Target, a plasmid maintenance system antidote protein from Rhodospirillaceae (possibly a single domain of it): MSIPAGKSSVLVHPGRLLRREMEARGLSATALAGALHVSPERIRGIINGKRPITYDTALRLGRYLGTGPELWAGMQRDYNLLAAQLAHGAQIEREVQPAPRDWDLLEPLAE

Starting nanobody, numbered sequentially along its chain: DVQLVESGGGLVQPGGSLRLSCAASESISSIYFLAWYRQGPGEQRELVAVIDFDGATSYADSVKGRFTISRDNAKNMVYLLMSNLRPEDTAVYYCNRSFGDPWGQGTQVTVSS

Modelled complex:
């Protein structure tokens, strides 16, 4: 029986990287959670792709693993935008028209 | 700064194929997501394909089954193999590692009808 294509379009979750880093360092979810002072359920949720890496978690991971928080927060941002584009992009393109081409909101108006 | 330089674009007929290349100035082995984007005339830049550090891939629905992203960490290269090209694939194609990094010049792909 075929599986709808939409499920496979969101398989690149940043929790996969965290899982790989934990495996490389021999860290269980319980051990990492203890080191970060968070619940083991938060760590398990992230590595199984069920929960996002919040900014709080990114700061804790960045400090503990020595990566800085930007690695984790950046991956989560990129994942979130990807997932939103895949899930809602076509609808947004139908519903929202681009502003006129001569309307540049990032530059001072010439008037 | 890591620089990513796109190449391999050109003019092709509908149904044709191209392989785009993205050369990195530094090692890509530690870069977690590498992606191809495209921007058609007067359009917003859109995600086309992404590959993670393990080689897992995801594609926009519009290109799924026709495009293949790959990475070669030894050569510091990312590729986009495009097959069965259509006029709507006409765009400047960009390679990037993270949302918010500077965009390169891109490489133009034109599919003429």
């Amino acid at each position: 029986m075929s599986i709808p294509a939409g499920k496979s379009s969101v398989l690149v979750h940043p929790g996969r990287l965290l899982r790989r880093e934990m495996e490389a360092r021999g860290l269980s979810a319980t051990a990492l959670a203890g080191a970060l002072h968070v619940s083991p359920e938060r760590i398990r949720g992230i590595i199984n792709g069920k929960r996002p890496i919040t900014y709080d978690t990114a700061l804790r991971l960045g400090r503990y693993l020595g990566t800085g928080p930007e690695l984790w927060a950046g991956m989560q941002r990129d994942y979130n935008l990807l997932a939103a584009q895949l899930a809602h992009g076509a609808q947004i393109e139908r519903e929202v028209q681009p502003a006129p081409r001569d309307w540049d909101l990032l530059e001072p108006l010439a008037e | 700064d890591v620089q990513l330089v796109e190449s391999g674009g050109g003019l092709v007929q509908p149904g044709g194929s191209l392989r785009l290349s993205c050369a990195a100035s530094e090692s890509i082995s530690s870069i977690y997501f590498l992606a191809w984007y495209r921007q058609g005339p007067g359009e917003q830049r859109e995600l086309v394909a992404v590959i993670d550090f393990d080689g897992a891939t995801s594609y926009a629905d519009s290109v799924k089954g026709r495009f293949t992203i790959s990475r070669d960490n030894a050569k510091n290269m990312v590729y986009l193999l495009m097959s069965n090209l259509r006029p709507e694939d006409t765009a400047v194609y960009y390679c990037n590692r993270s949302f918010g990094d500077p965009w390169g010049q891109g490489t133009q792909v034109t599919v003429s009808s």

The site is a mostly helical surface where nonpolar residues, including the target's Leu17, Met75 and Leu82, mix with charged ones such as Arg20, Arg77 and Asp78. A loop containing Val12 borders it. The nanobody meets this surface with its three binding loops, CDR1 to CDR3, and part of its framework. All structures and outcomes here are computed, so real binding may differ.

Each design is compared with the parent sequence, the best one so far, beginning with the starting nanobody.

## Design 1

Is the V50N+F99Y variant predicted to lose affinity for the target?

Result: Yes, predicted affinity falls. In the parent sequence, Val50 in CDR2 grazes the target's Leu82, while Phe99 in CDR3 lies against its Arg77 and Leu81 and makes a backbone hydrogen bond to Asp78. Both swaps add polarity near leucines, which may be unfavorable, but the variant has no reliable pose to confirm this.

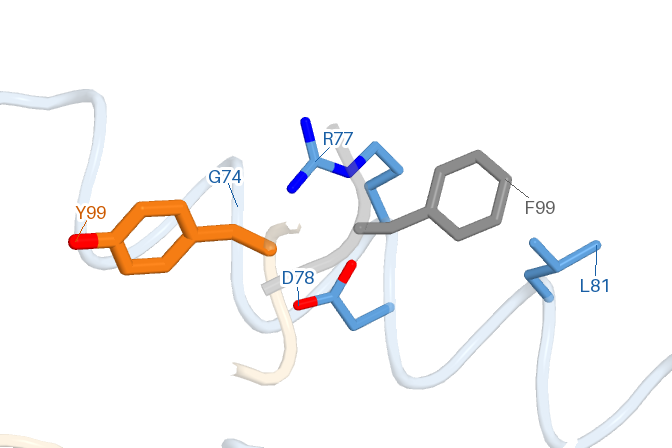
F99Y overlaid on the parent pose near Arg77, Asp78 and Leu81, with the old side chain gray, the new one orange and target residues blue. Each close-up shows one of several predicted models, with close polar atoms joined by dashes; a bond that most other predictions lack is treated as absent in the text.

## Design 2

Assume V50E+Y59Q is introduced. Is binding predicted to drop?

Result: Yes, it is predicted to drop. These CDR2 positions only brush the target, Val50 at Leu82 and Tyr59 at Leu86. A charge and an amide may be poor neighbors for leucines, though the variant's placement is too uncertain to tell.

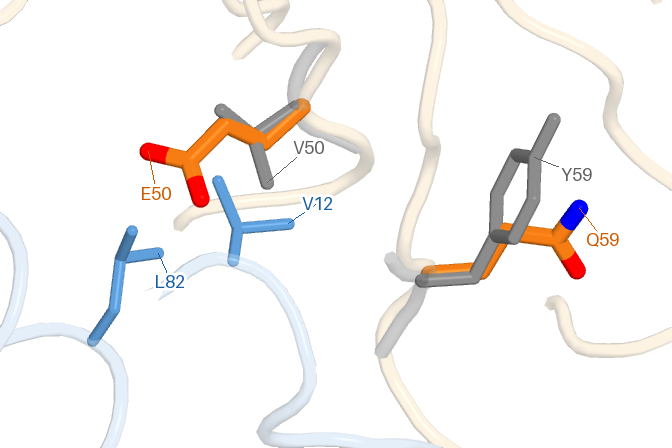
V50E+Y59Q overlaid on the parent pose near target Val12 and Leu82.

## Design 3

Does S98G improve the modelled fit with the target?

Result: No, predicted binding worsens. Ser98 in CDR3 hydrogen-bonds to the target's Arg77 and Asp78. Glycine removes the hydroxyl and can loosen the loop, and either effect could explain why this single swap leaves no dependable pose.

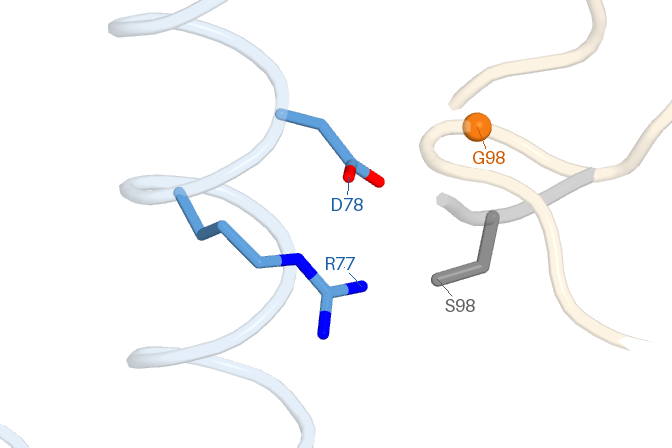
S98G overlaid on the parent pose near target Arg77 and Asp78.

## Design 4

Would D54Y+S98K be a gain or a loss for predicted binding?

Result: A predicted loss. Asp54 in CDR2 forms a salt bridge with the target's Arg20, which tyrosine cannot make. Lysine at 98 brings a long, positive side chain near the target's Arg77. Either could hurt, and the new contacts are unresolved.

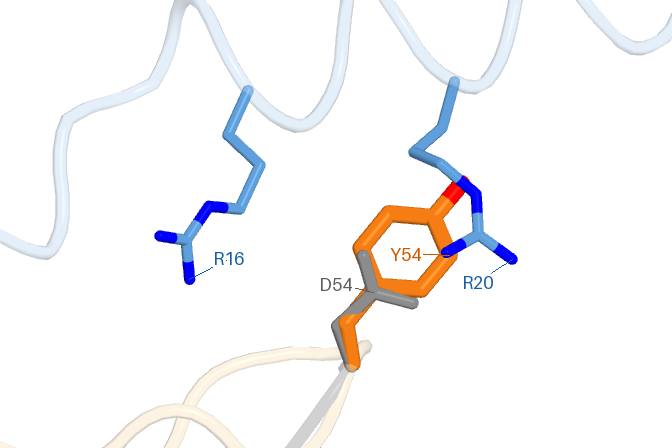
D54Y overlaid on the parent pose near target Arg16 and Arg20.

## Design 5

The budget covers only variants predicted to bind better. Does V50I+S98A qualify?

Result: It doesn't; predicted binding goes down. Isoleucine adds just one carbon near the target's Leu82, while alanine strips the hydroxyl from beside Arg77 and Asp78. The missing hydroxyl would fit with S98G, but without a settled pose neither swap can be singled out.

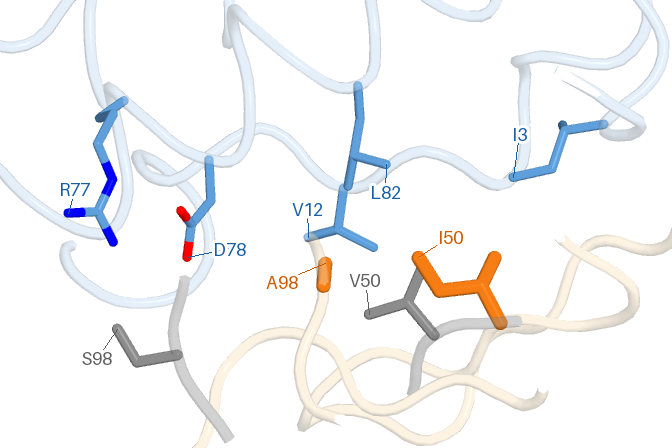
V50I+S98A with target Arg77, Asp78 and Leu82.

## Design 6

Does the F33V+F53W variant lose modelled affinity?

Result: Yes, the model has it losing affinity. Phe33 in CDR1 rests on the target's Met75, and Phe53 in CDR2 on its Leu17 and Arg20. Valine may reach too little and tryptophan may crowd, but no trustworthy arrangement emerges to test either idea.

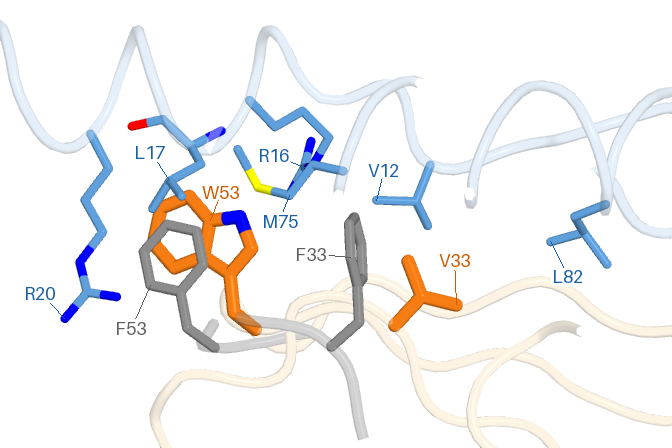
F33V+F53W with target Leu17, Arg20 and Met75.

## Design 7

With Y32A+F99D in place, is binding expected to fall?

Result: Yes, a fall is expected. Tyr32 in CDR1 covers the target's Leu17, Leu71 and Met75, a patch that alanine is probably too small to span. Aspartate at 99 replaces a ring with negative charge near the target's Asp78. Where this variant sits is unclear.

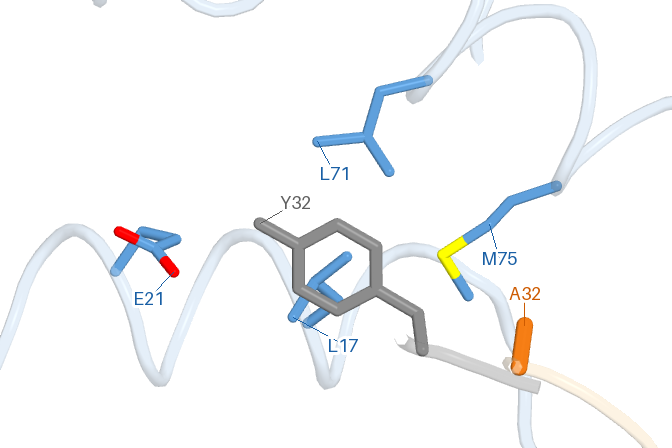
Y32A with target Leu17, Leu71 and Met75.

## Design 8

Does Y32F+F33L improve predicted complementarity at the interface?

Result: No, modelled binding gets worse. Position 32 loses its hydroxyl and position 33 its ring, yet both remain hydrophobic, as the target's Met75 and nearby leucines would seem to prefer. The pose becomes unreliable, and the parent's contacts do not explain why.

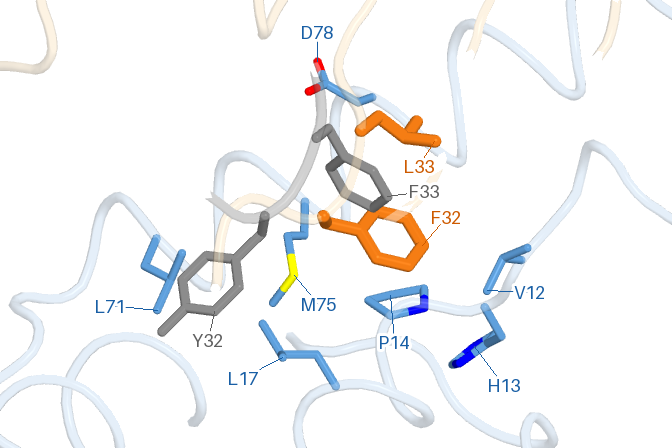
Y32F+F33L with target Leu17, Leu71 and Met75.

## Design 9

Is F33P+T57M a predicted gain or loss?

Result: A predicted loss. Thr57 in CDR2 has no consistent target contact to give up. Proline at 33 removes the ring from the target's Met75 and restricts the CDR1 backbone, making it the likelier cause, although no firm pose supports that inference.

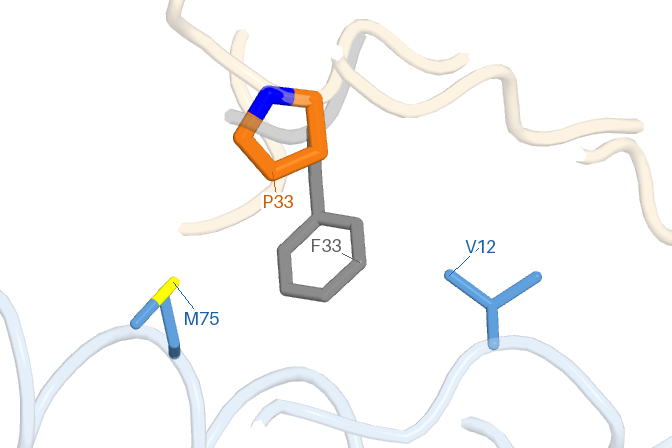
F33P overlaid on the parent pose near target Val12 and Met75.

## Design 10

If only predicted improvements are funded, does Y32H+S98E make the cut?

Result: It doesn't; predicted binding declines. Histidine offers a smaller, more polar ring to the target's Leu17, Leu71 and Met75. Glutamate at 98 could attract the target's Arg77 but also repel Asp78. The model cannot place the variant with confidence.

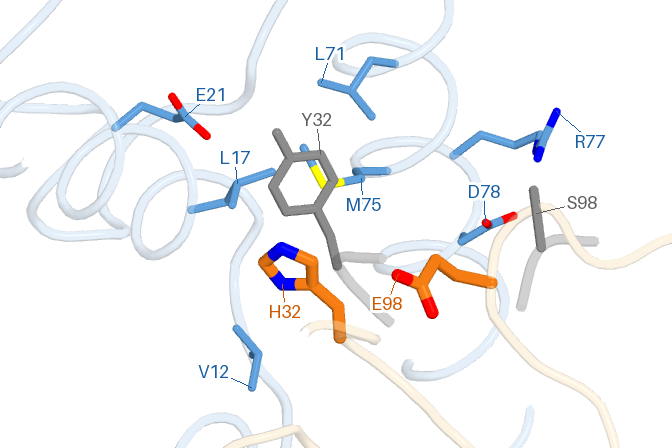
Y32H+S98E with target Leu17, Met75, Arg77 and Asp78.

## Design 11

Is the F53L+F99W variant expected to lose affinity?

Result: Yes, expected affinity is lower. Leucine removes the ring lying on the target's Leu17 and Arg20, while tryptophan enlarges the one beside Arg77 and Leu81. Shape may matter at either spot, but the new geometry is undetermined.

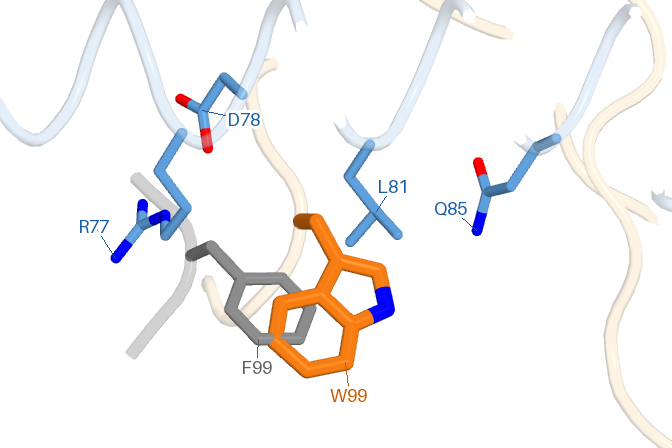
F99W with target Arg77, Asp78 and Leu81.

## Design 12

Suppose F33Y is introduced. Is binding predicted to drop?

Result: No, it is predicted to rise. Whereas Phe33 rests on the target's Met75, Tyr33 packs against its Tyr79 and Leu82 and hydrogen-bonds to the Val12 backbone. The added hydroxyl plausibly anchors the ring, so one residue supplies both packing and a directional bond.

Elsewhere, the binder's Asp52 gains a hydrogen bond to the same Val12 backbone, and Phe99 gains packing on the target's Asp78 and Leu82. This design becomes the parent sequence.

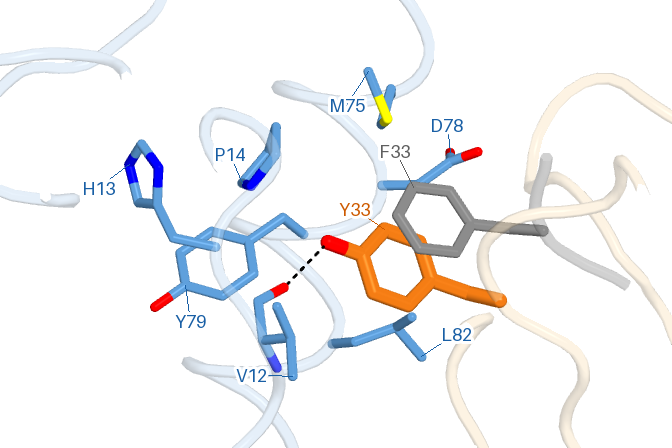
F33Y with target Val12, Met75, Tyr79 and Leu82.

## Design 13

Does Y33R improve the computed fit with the target?

Result: No, predicted binding is far worse. Arginine can donate hydrogen bonds, but it puts a flexible, charged chain where the ring meets the target's Tyr79 and Leu82. No convincing pose remains, suggesting that hydrogen-bonding ability alone is not enough here.

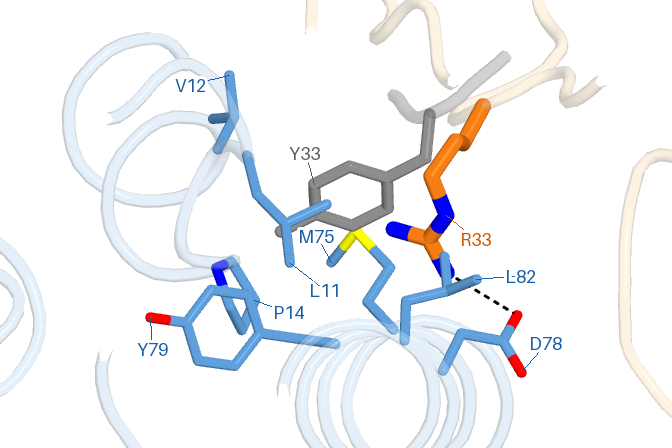
Y33R with target Val12, Tyr79 and Leu82.

## Design 14

Would Y33D+V50T raise or lower predicted binding?

Result: It lowers predicted binding sharply. Aspartate lacks the ring of Tyr33 and is probably too short to reach the target's Val12 backbone. Threonine adds polarity where Val50 now packs between the target's Leu11 and Leu82. With the pose in doubt, their effects cannot be separated.

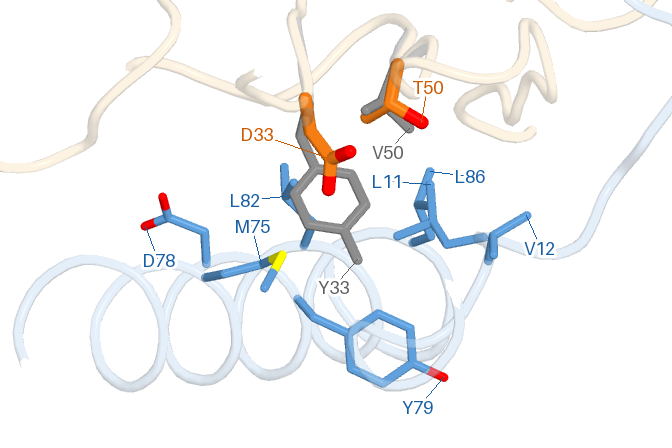
Y33D+V50T overlaid on the parent pose near target Leu11, Val12, Tyr79 and Leu82.

## Design 15

There is room only for predicted gains. Does Y32S+V50S qualify?

Result: It doesn't; predicted binding goes far down. Small, polar serines replace the side chains covering two greasy target patches, Leu17, Leu71 and Met75 under position 32, and Leu11 and Leu82 under position 50. Lost packing is a reasonable guess, as no stable placement is found.

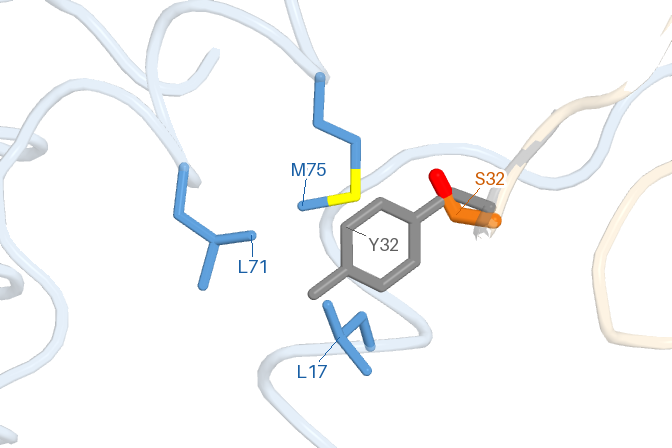
Y32S overlaid on the parent pose near target Leu17, Leu71 and Met75.

## Design 16

Does the Y32L+F99R variant lose predicted affinity?

Result: Yes, the predicted loss is large. Leucine keeps position 32 hydrophobic but gives up the broad ring. Arginine puts a charge where Phe99 now lies against the target's Asp78, Leu81, Leu82 and Gln85. It might pair with Asp78, but the model offers no credible pose showing that.

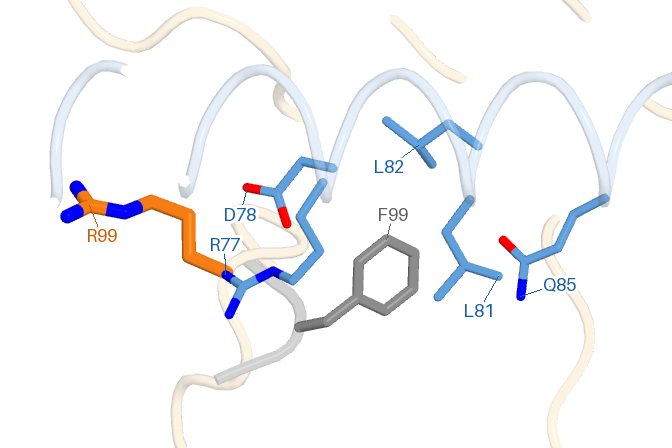
F99R overlaid on the parent pose near target Asp78, Leu81, Leu82 and Gln85.

## Design 17

Assume D54E+S58N is made. Is binding expected to weaken?

Result: No, it is expected to strengthen. Asp54 by now forms salt bridges with the target's Arg16 and Arg20. The longer Glu54 keeps both and adds packing on Val12 and Arg16. Also in CDR2, Asn58 retains contact with the target's Leu86 but loses the hydrogen bonds from Ser58 to the Ser9 and Val10 backbone.

The binder's Tyr33 gains contact with target Leu11 and Met75, and Thr57 makes a backbone hydrogen bond to Ser9, while Phe53 leaves Arg20. Glutamate's extra reach may help, but neither swap is tested alone. Both enter the parent sequence.

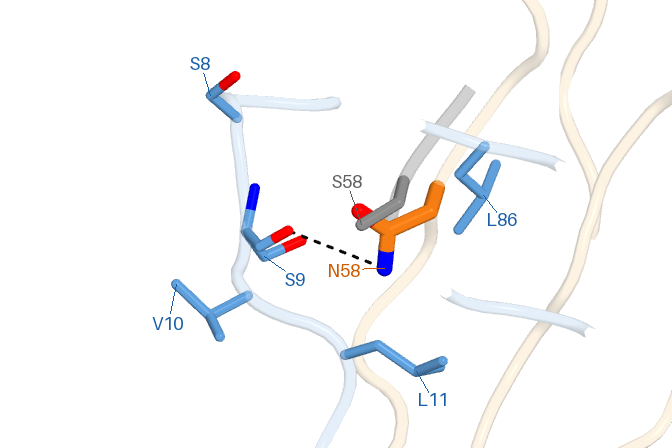
S58N with target Ser9, Val10 and Leu86.

## Design 18

Does N58A+G100R improve modelled complementarity?

Result: Yes, predicted binding improves. Ala58 nestles against the target's Leu11 as well as Leu86, suiting a small nonpolar group. In CDR3, Gly100 only skims the target's Arg77, whereas Arg100 forms a salt bridge with Asp78 and hydrogen-bonds to the Gly74 backbone. These gains apparently offset having a like charge near Arg77.

The binder's Ser98 shifts its hydrogen bond with Asp78 to that residue's backbone, packs against it and adds a backbone bond to Arg77. The Tyr33 contact with Leu11 and the Thr57 bond to Ser9 disappear. The pair shares the credit and is carried into the parent sequence.

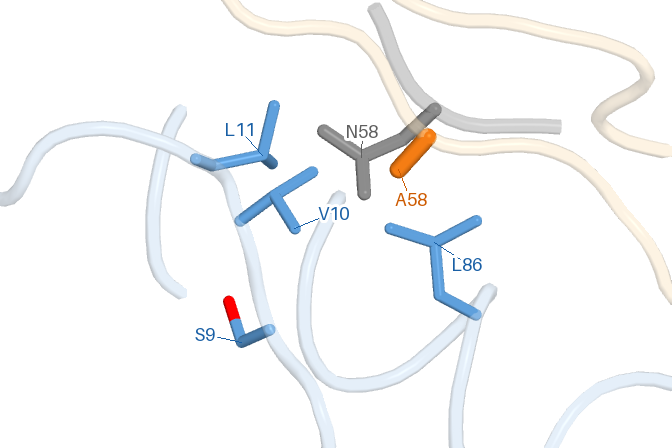
N58A with target Val10, Leu11 and Leu86.

## Design 19

Would F53L be a gain or a loss for predicted binding?

Result: A large predicted loss. Phe53 sits against the target's Val12, Arg16 and Leu17, while Leu53 holds no lasting contact. The binder's Tyr32 also loses target Leu17 and Leu71, and Ser98 loses its backbone bond to Arg77. The ring therefore seems to help seat the other loops too.

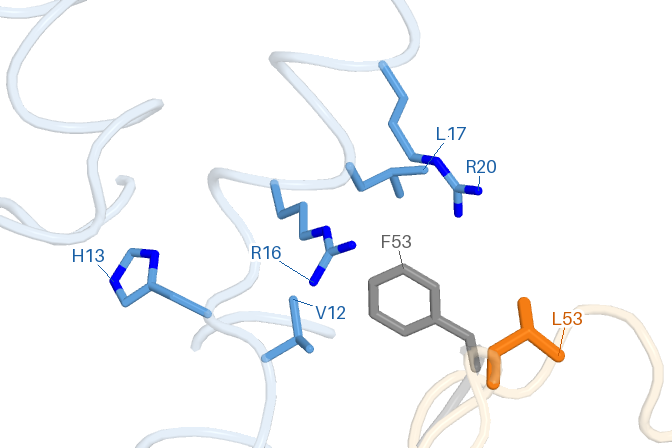
F53L with target Val12, Arg16 and Leu17.

## What the predictions favor

The best sequence is design 18, carrying F33Y+D54E+S58A+G100R relative to the start: DVQLVESGGGLVQPGGSLRLSCAASESISSIYYLAWYRQGPGEQRELVAVIDFEGATAYADSVKGRFTISRDNAKNMVYLLMSNLRPEDTAVYYCNRSFRDPWGQGTQVTVSS

It has a confidently modelled interface and is predicted to bind far better than the starting nanobody.

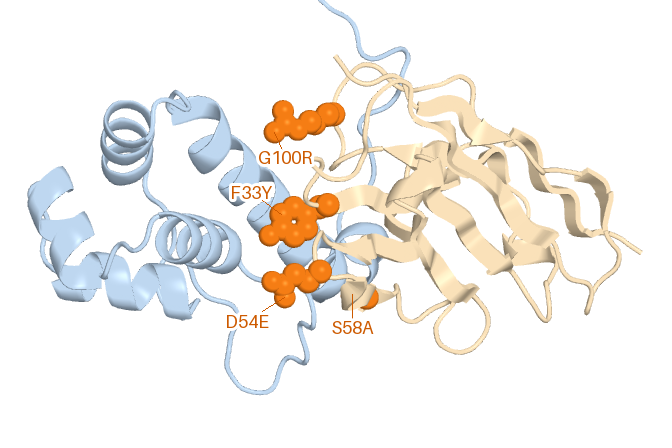
The final complex, with the target pale blue, the binder pale orange and side chains that differ from the start as orange spheres.

The predictions favor an aromatic core. Single swaps support Tyr33, with its ring on the target's helical surface and a hydrogen bond to the Val12 backbone, and Phe53 against Val12, Arg16 and Leu17. Tyr32 over the target's Leu17, Leu71 and Met75, Val50 against Leu11 and Leu82, and Phe99 also look worth keeping, although each is changed only alongside another swap. Phe99 ends with just a backbone bond to the target's Arg77, so its ring's role is uncertain.

Around that core, the model favors a small hydroxyl at 98 beside the target's Arg77 and Asp78, and a framework whose Tyr37 and Leu47 meet Gln85. Paired swaps point to glutamate at 54 for the target's Arg16 and Arg20, alanine at 58 for Leu11 and Leu86, and arginine at 100 for Asp78.

The predictions argue against losing the rings at 32, 33 or 53, placing charge at 33, making 50 polar, or replacing Ser98. Added charge appears most useful where it can reach an opposite charge without displacing a packed side chain.